Side-chain substitutions in a minibinder against prefoldin subunit 1

The starting design was a 65-residue minibinder that lay mainly along its second helix against two helical segments of prefoldin subunit 1 from Hypsibioidea. All structures were modeled, and every statement about binding is a prediction from those models, not a measurement.

Target sequence: MEAADPELTKAFQQLQSKKQETAQQVELMDNKIGGTARAVKISELTLAEVSDQPIDAHLYRCIGRAFFLSSKTGIQDFFQTKVSKLNENIRAYQESKAVLQKELKESEQAIRELVMRKKQQMSSLSSSGSTGTAGNWDKPD

Starting design: SLLEELLEAMREAVRRNAGRPPEEVRMLVEIAYYEFVLEHPEVDEDEARALYRSFIDSLPVPRRQ

Structure prediction before any mutation:
Amino acid sequence: MEAADPELTKAFQQLQSKKQETAQQVELMDNKIGGTARAVKISELTLAEVSDQPIDAHLYRCIGRAFFLSSKTGIQDFFQTKVSKLNENIRAYQESKAVLQKELKESEQAIRELVMRKKQQMSSLSSSGSTGTAGNWDKPD
Amino acid sequence: SLLEELLEAMREAVRRNAGRPPEEVRMLVEIAYYEFVLEHPEVDEDEARALYRSFIDSLPVPRRQ
Repeated sequence: MEAADPELTKAFQQLQSKKQETAQQVELMDNKIGGTARAVKISELTLAEVSDQPIDAHLYRCIGRAFFLSSKTGIQDFFQTKVSKLNENIRAYQESKAVLQKELKESEQAIRELVMRKKQQMSSLSSSGSTGTAGNWDKPD
Repeated sequence: SLLEELLEAMREAVRRNAGRPPEEVRMLVEIAYYEFVLEHPEVDEDEARALYRSFIDSLPVPRRQ
């Protein structure tokens, strides 16, 4: 089978590849958002637990595999900062996902415009080539 | 169904362009197929392509000289 218009065929092959790539990257972003959202929930619950402690309590903070004695206020500041950073990361992942989807939509629109041009080109051929003889062709059945 | 609608869109392209050279009819069928797939992102692309291939193969073939 031969493609009737190689330009259209190539453009749709590229679009199909871009759809697959975009779907993979969106899935990756969704996985990162889910993991980061779980980390936000854990940090928020930990912050709530720490906030219920007396002001003079001495609490341990885990940094890697080490524990450090810290004030209640210091632990609260640490988790507040962590939650803020994690939410920034979620926002960045969501923005990346939106950019990927927008780029795919723009690629689809460019191909719509190409299809429309080809369609208009075919209409122009019909208008100017009115002496079209039935071509030499075989009917398959 | 969506595949039935695609088939009808390609048939309509043939009907509307009866009398044109076979190579022009094939191109207009290809355009109709791409327009449909773009307008219906929910269609199964593999099934639509298979239907398109089957339909285009059933059309008259231009004779090479």

In binder helix 2, Tyr34 and Leu38 covered a largely nonpolar target patch of Leu8, Phe12 and Ile111. Binder Glu24, Met27 and Leu28 gathered around target Met122. Binder Glu30 hydrogen-bonded near the target's N-terminus, and binder Glu35 formed a salt bridge with target Lys119. From binder helix 3, Glu45 reached target Gln16 and Lys19. This design was the first reference, meaning the best design so far, from which each mutant was made and against which it was compared.

(1) Y34H/E35D was predicted to destabilize the complex. In the reference, binder Tyr34 lay against target Leu8 and Phe12 and hydrogen-bonded to Thr9, while binder Glu35 met target Val115 and Lys119. Histidine is more polar than tyrosine and aspartate is shorter than glutamate, so either could have loosened these contacts, but the mutant could not be placed reliably.

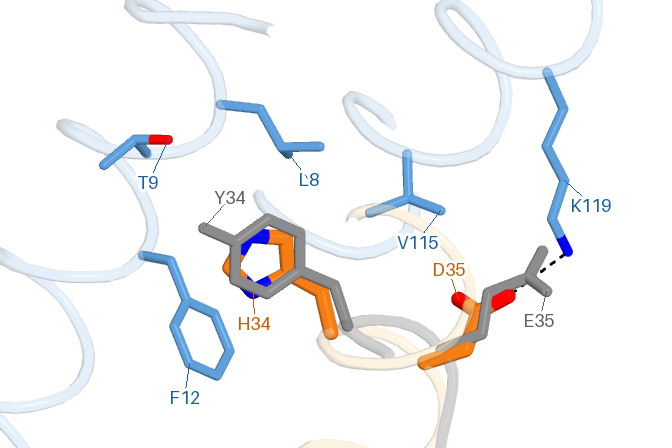
Y34H/E35D near target Leu8, Thr9, Phe12, Val115 and Lys119, with old side chains in gray, new ones in orange and target residues in blue. In every panel, a dashed line is a polar contact in that particular model; the text follows the consensus of the predictions, so the two can differ.

(2) With R26I/L28E/L38I, predicted affinity decreased sharply. Binder Arg26 had only grazed target Ala4, but binder Leu28 had rested on target Met122, and binder Leu38 on target Phe12, Ile111 and Arg112. No dependable binding mode emerged. A charge beside the methionine, or altered branching at position 38, may have spoiled the fit.

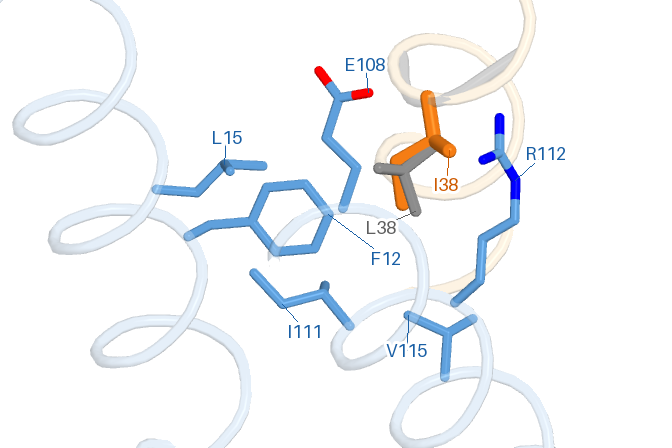
L38I, overlaid on the reference pose, among target Phe12, Leu15, Ile111 and Arg112.

(3) R20A/R26L/R53K decreased predicted affinity. Binder Arg20 had reached from a loop to touch target Ser126 and hydrogen-bond to the Met122 backbone, whereas the other two arginines made only marginal contact. Alanine cannot supply that side-chain hydrogen bond, a possible explanation that the mutant's uncertain placement left unconfirmed.

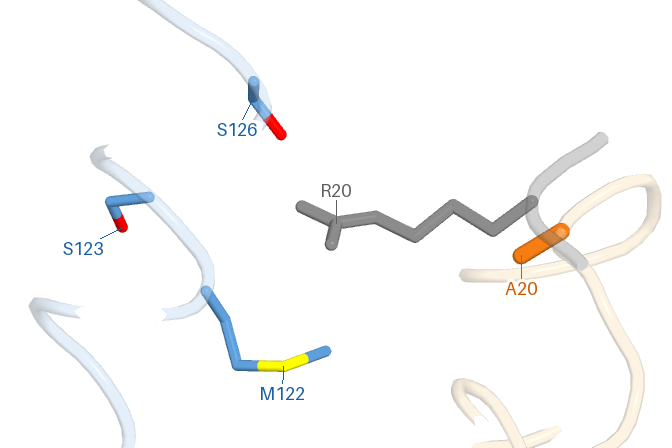
R20A beside target Met122, Ser123 and Ser126.

(4) L28M/E45D left predicted affinity essentially unchanged and was not retained. Binder Met28 leaned on target Met122 as leucine had. Binder Asp45 kept the salt bridge to target Lys19 but lost the hydrogen bond to Gln16, which suggested that this bond was dispensable, unless the two substitutions offset each other.

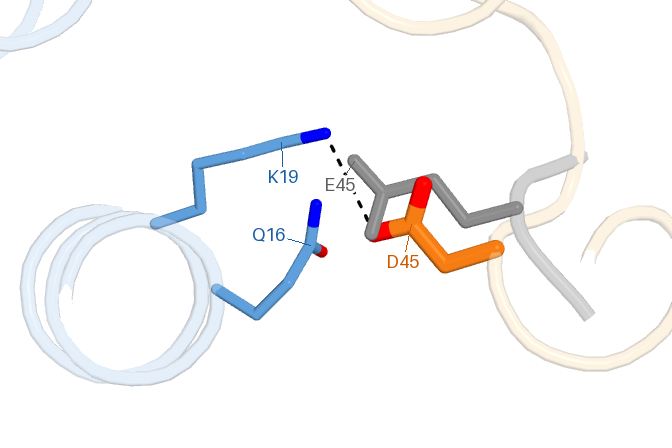
E45D with target Gln16 and Lys19.

(5) For E35L/R49E, predicted affinity decreased. Leucine removed the charge that had paired binder Glu35 with target Lys119, and glutamate replaced binder Arg49, a hydrogen-bond donor to target Gln16. Either loss could have mattered, although the mutant's model was too uncertain to show its contacts.

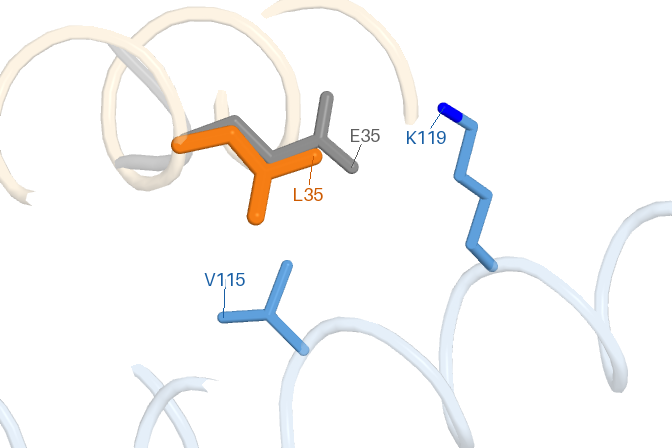
E35L, overlaid on the reference pose, near target Val115 and Lys119.

(6) E24Y/Y34I was predicted to stabilize the complex greatly, and this mutant became the reference. Binder Tyr24 stayed on target Met122, offering an aromatic ring of the kind that often pairs well with methionine. Binder Ile34 kept contact with target Leu8 and Phe12 but gave up the hydrogen bond to Thr9. The binder shifted, bringing its Tyr33 onto target Phe12. Binder Arg20 and Glu30 lost their hydrogen bonds to the backbones of target Met122 and Ala4, respectively, and binder Ile31 left target Lys118. Better nonpolar packing plausibly outweighed these losses, but neither substitution was tested alone.

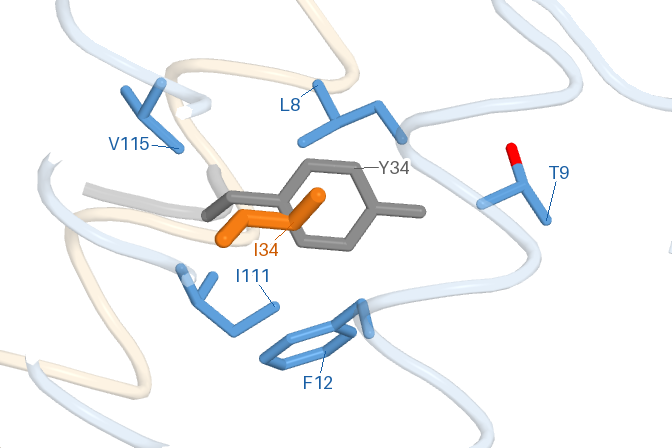
Y34I among target Leu8, Thr9, Phe12, Ile111 and Val115.

(7) Y24L/Y33L was predicted to destabilize the complex relative to the new reference. The two leucines still touched target Met122 and Phe12, respectively, and binder Ile31, Ile34 and Leu38 even gained contacts with target Leu8, Ile111 and Glu108. Contacts alone therefore did not explain the result; a broad aromatic face may have fitted better at one or both sites.

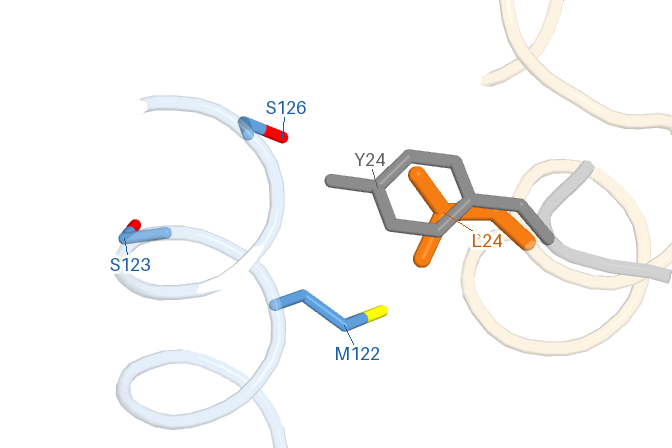
Y24L beside target Met122, Ser123 and Ser126.

(8) Y24E/I34Y/R63P produced a large decrease in predicted affinity. It restored the starting residues at binder positions 24 and 34 and added a loop proline with no persistent target contact. The hydrogen bonds to target Thr9, Ala4 and Met122 returned, while binder Tyr33 left target Phe12 and binder Leu38 stopped packing against target Arg112. This near reversal of mutant 6 suggested that packing mattered more here than those hydrogen bonds.

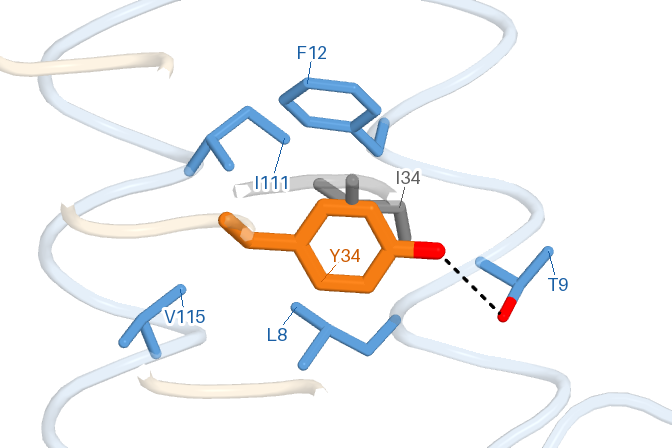
I34Y among target Leu8, Thr9, Phe12, Ile111 and Val115.

(9) M27F/E35D/R53Q decreased predicted affinity. Binder Phe27 added contact with target Lys118, and binder Gln53 with target Met1, but binder Leu28 lost target Met122. Binder Asp35 kept the salt bridge to target Lys119 without packing against it or Val115, which binder Ile31 now touched. The shorter acid or the bulkier ring may have been responsible; preserving the charge pair was not enough.

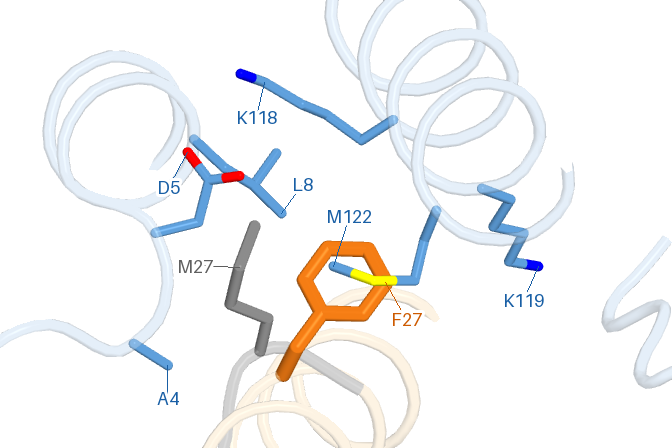
M27F near target Ala4, Asp5, Lys118 and Met122.

(10) I34L/Y52H was predicted to destabilize the complex severely. Binder Ile34 had sat against target Leu8 and Phe12, whereas binder Tyr52 had only brushed target Ala4. The mutant had no well-defined bound position. The patch may have required the particular shape of isoleucine, although an effect of His52 on the binder's own fold could not be excluded.

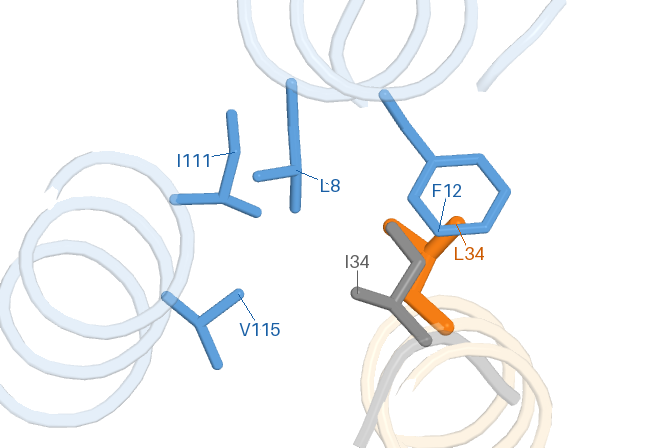
I34L among target Leu8, Phe12, Ile111 and Val115.

(11) With Y24E/M27R/L38D, predicted affinity decreased steeply. The binder shifted, and although its Glu24 still met target Met122, its Arg27 scarcely reached target Asp5 and Met122, where methionine had packed. Binder Asp38 formed a salt bridge with target Arg112 but lost the backbone hydrogen bond to it and the contact with target Phe12. The new ion pair apparently could not compensate for placing charges against nonpolar surfaces.

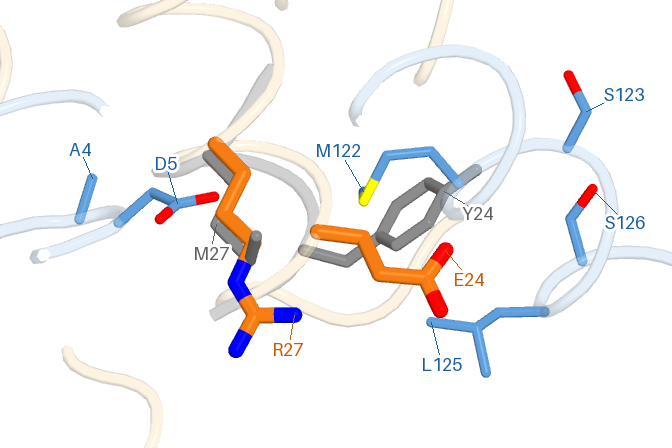
Y24E/M27R near target Ala4, Asp5, Met122 and Ser126.

(12) M27Q/E45D/V61P increased predicted affinity, and all three substitutions passed into the reference. Binder Gln27 stayed on target Met122 and touched Ala4 in place of Asp5. Binder Asp45 kept the contact with target Gln16 and the salt bridge to Lys19, and now also packed against that lysine. Binder Pro61 had no lasting target contact, though it may have stiffened its loop. The gain could not be assigned to one substitution, and E45D had brought no net benefit in mutant 4.

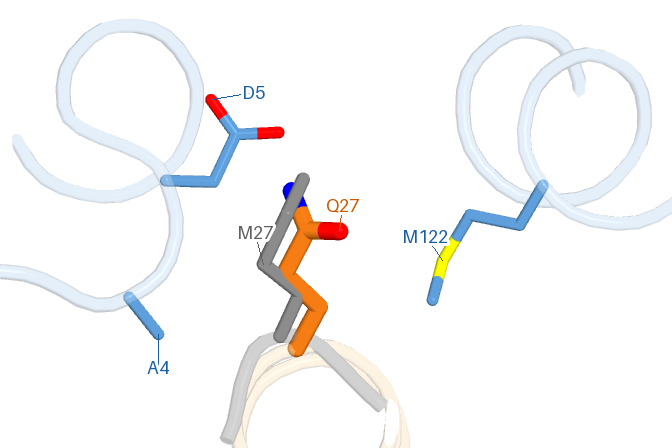
M27Q with target Ala4, Asp5 and Met122.

(13) I34R/L38K was predicted to destabilize the complex strongly. In the reference, binder Ile34 covered target Leu8 and Phe12, and binder Leu38 lay along target Glu108 and Arg112. The mutant could not be positioned with confidence. Its long, positive side chains probably suited neither the nonpolar patch nor the neighborhood of the target arginine.

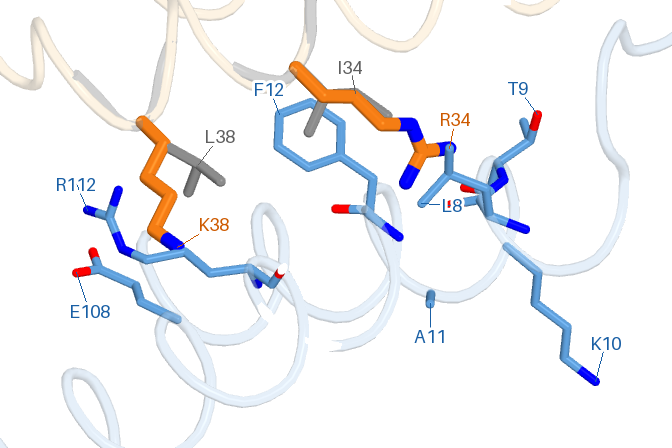
I34R/L38K, overlaid on the reference pose, near target Leu8, Phe12, Glu108 and Arg112.

(14) Y24L/E30A/I31E greatly decreased predicted affinity. It removed the binder Tyr24 ring from target Met122 and Ser126, along with the binder Glu30 carboxylate that had hydrogen-bonded to target Thr9 and the Asp5 backbone. It also put a charge where binder Ile31 had rested against target Lys119. Any of these could have contributed, and no trustworthy arrangement was obtained to distinguish them.

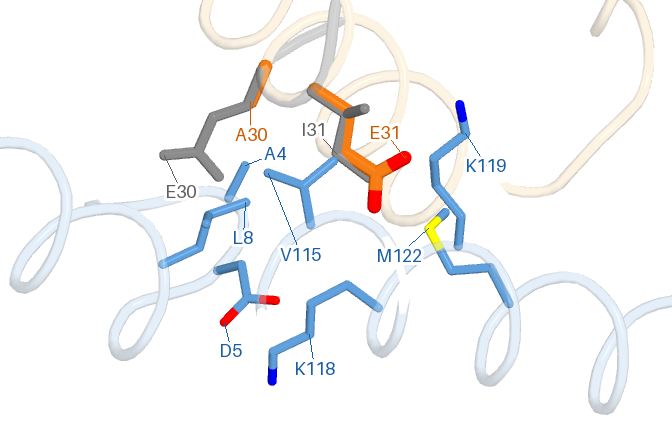
E30A/I31E, overlaid on the reference pose, near target Ala4, Asp5, Leu8 and Lys119.

(15) R26V/E30M was predicted to destabilize the complex. The binder shifted, with its Val26 settling on target Ala4 and its Met30 on target Ala4, Asp5 and Leu8. The hydrogen bonds from binder Glu30 to target Asp5 and Thr9 disappeared. At this site, added nonpolar contact seemed a poor exchange for polar anchoring, although Val26 may also have played a part.

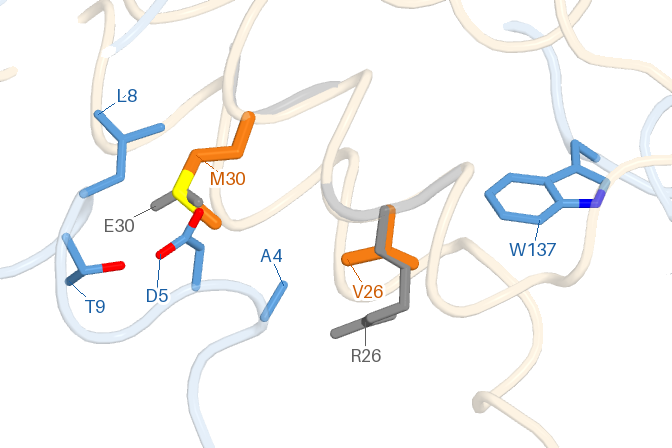
R26V/E30M, with the reference binder overlaid on the mutant pose, near target Ala4, Asp5, Leu8 and Thr9.

(16) E23W/L28Y had no appreciable effect on predicted affinity, so the reference was kept. Binder Glu23 had made no consistent contact, whereas Trp23 reached target Met122, Leu125, Trp137, Lys139 and Pro140. Binder Tyr28 remained on target Met122. As the binder shifted, its Arg26 hydrogen-bonded to the target Glu2 backbone and its Leu38 regained target Phe12. The added contacts did not account for the neutral result, though several involved the target's C-terminal end, which may be too mobile to offer much.

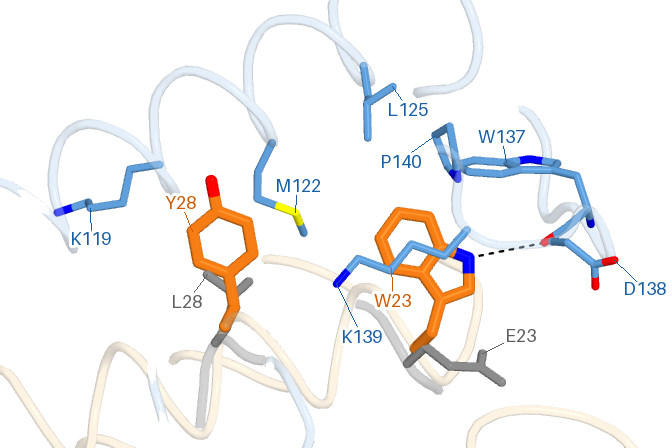
E23W/L28Y near target Met122, Leu125, Trp137, Lys139 and Pro140.

The best design overall was mutant 12, which carried E24Y/M27Q/Y34I/E45D/V61P relative to the start. Its predicted affinity was much higher than that of the starting design, and its interface was modeled with confidence.

Final design: SLLEELLEAMREAVRRNAGRPPEYVRQLVEIAYIEFVLEHPEVDDDEARALYRSFIDSLPPPRRQ

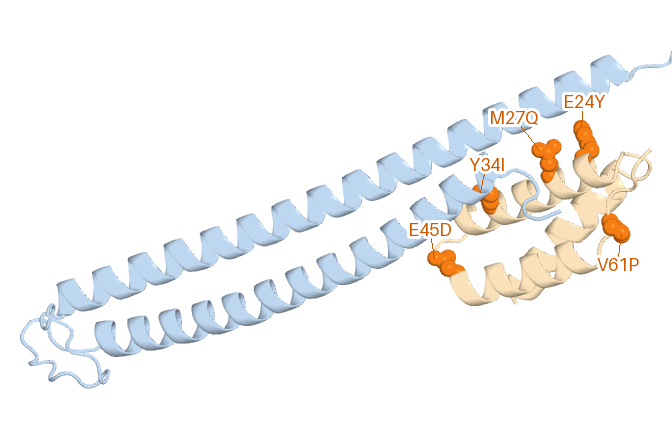
The whole final complex, with the target in pale blue, the binder in pale orange and side chains that differ from the start as orange spheres.

The predictions favored an interface carried by binder helix 2, although preferences at single positions remained inferences because every mutant combined substitutions. At target Leu8 and Phe12, they favored isoleucine at binder position 34, with binder Tyr33 and Val37 also covering the phenylalanine and binder Leu38 lying against target Glu108 and Arg112. Around target Met122, they favored uncharged binder side chains: tyrosine at 24, glutamine at 27 and leucine at 28, where methionine and tyrosine also appeared tolerable.

The favored polar anchors were three binder acids: Glu30 for target Thr9 and the Asp5 backbone, Glu35 for target Lys119, and Asp45, or glutamate there, for target Lys19. Binder Arg20 added a hydrogen bond to target Ser126, and binder Ile31 packed against target Lys119. The predictions argued against charges at binder positions 28, 31, 34 and 38, removing the acid at 30, shortening or neutralizing the one at 35, and treating leucine and isoleucine as interchangeable at 34 and 38.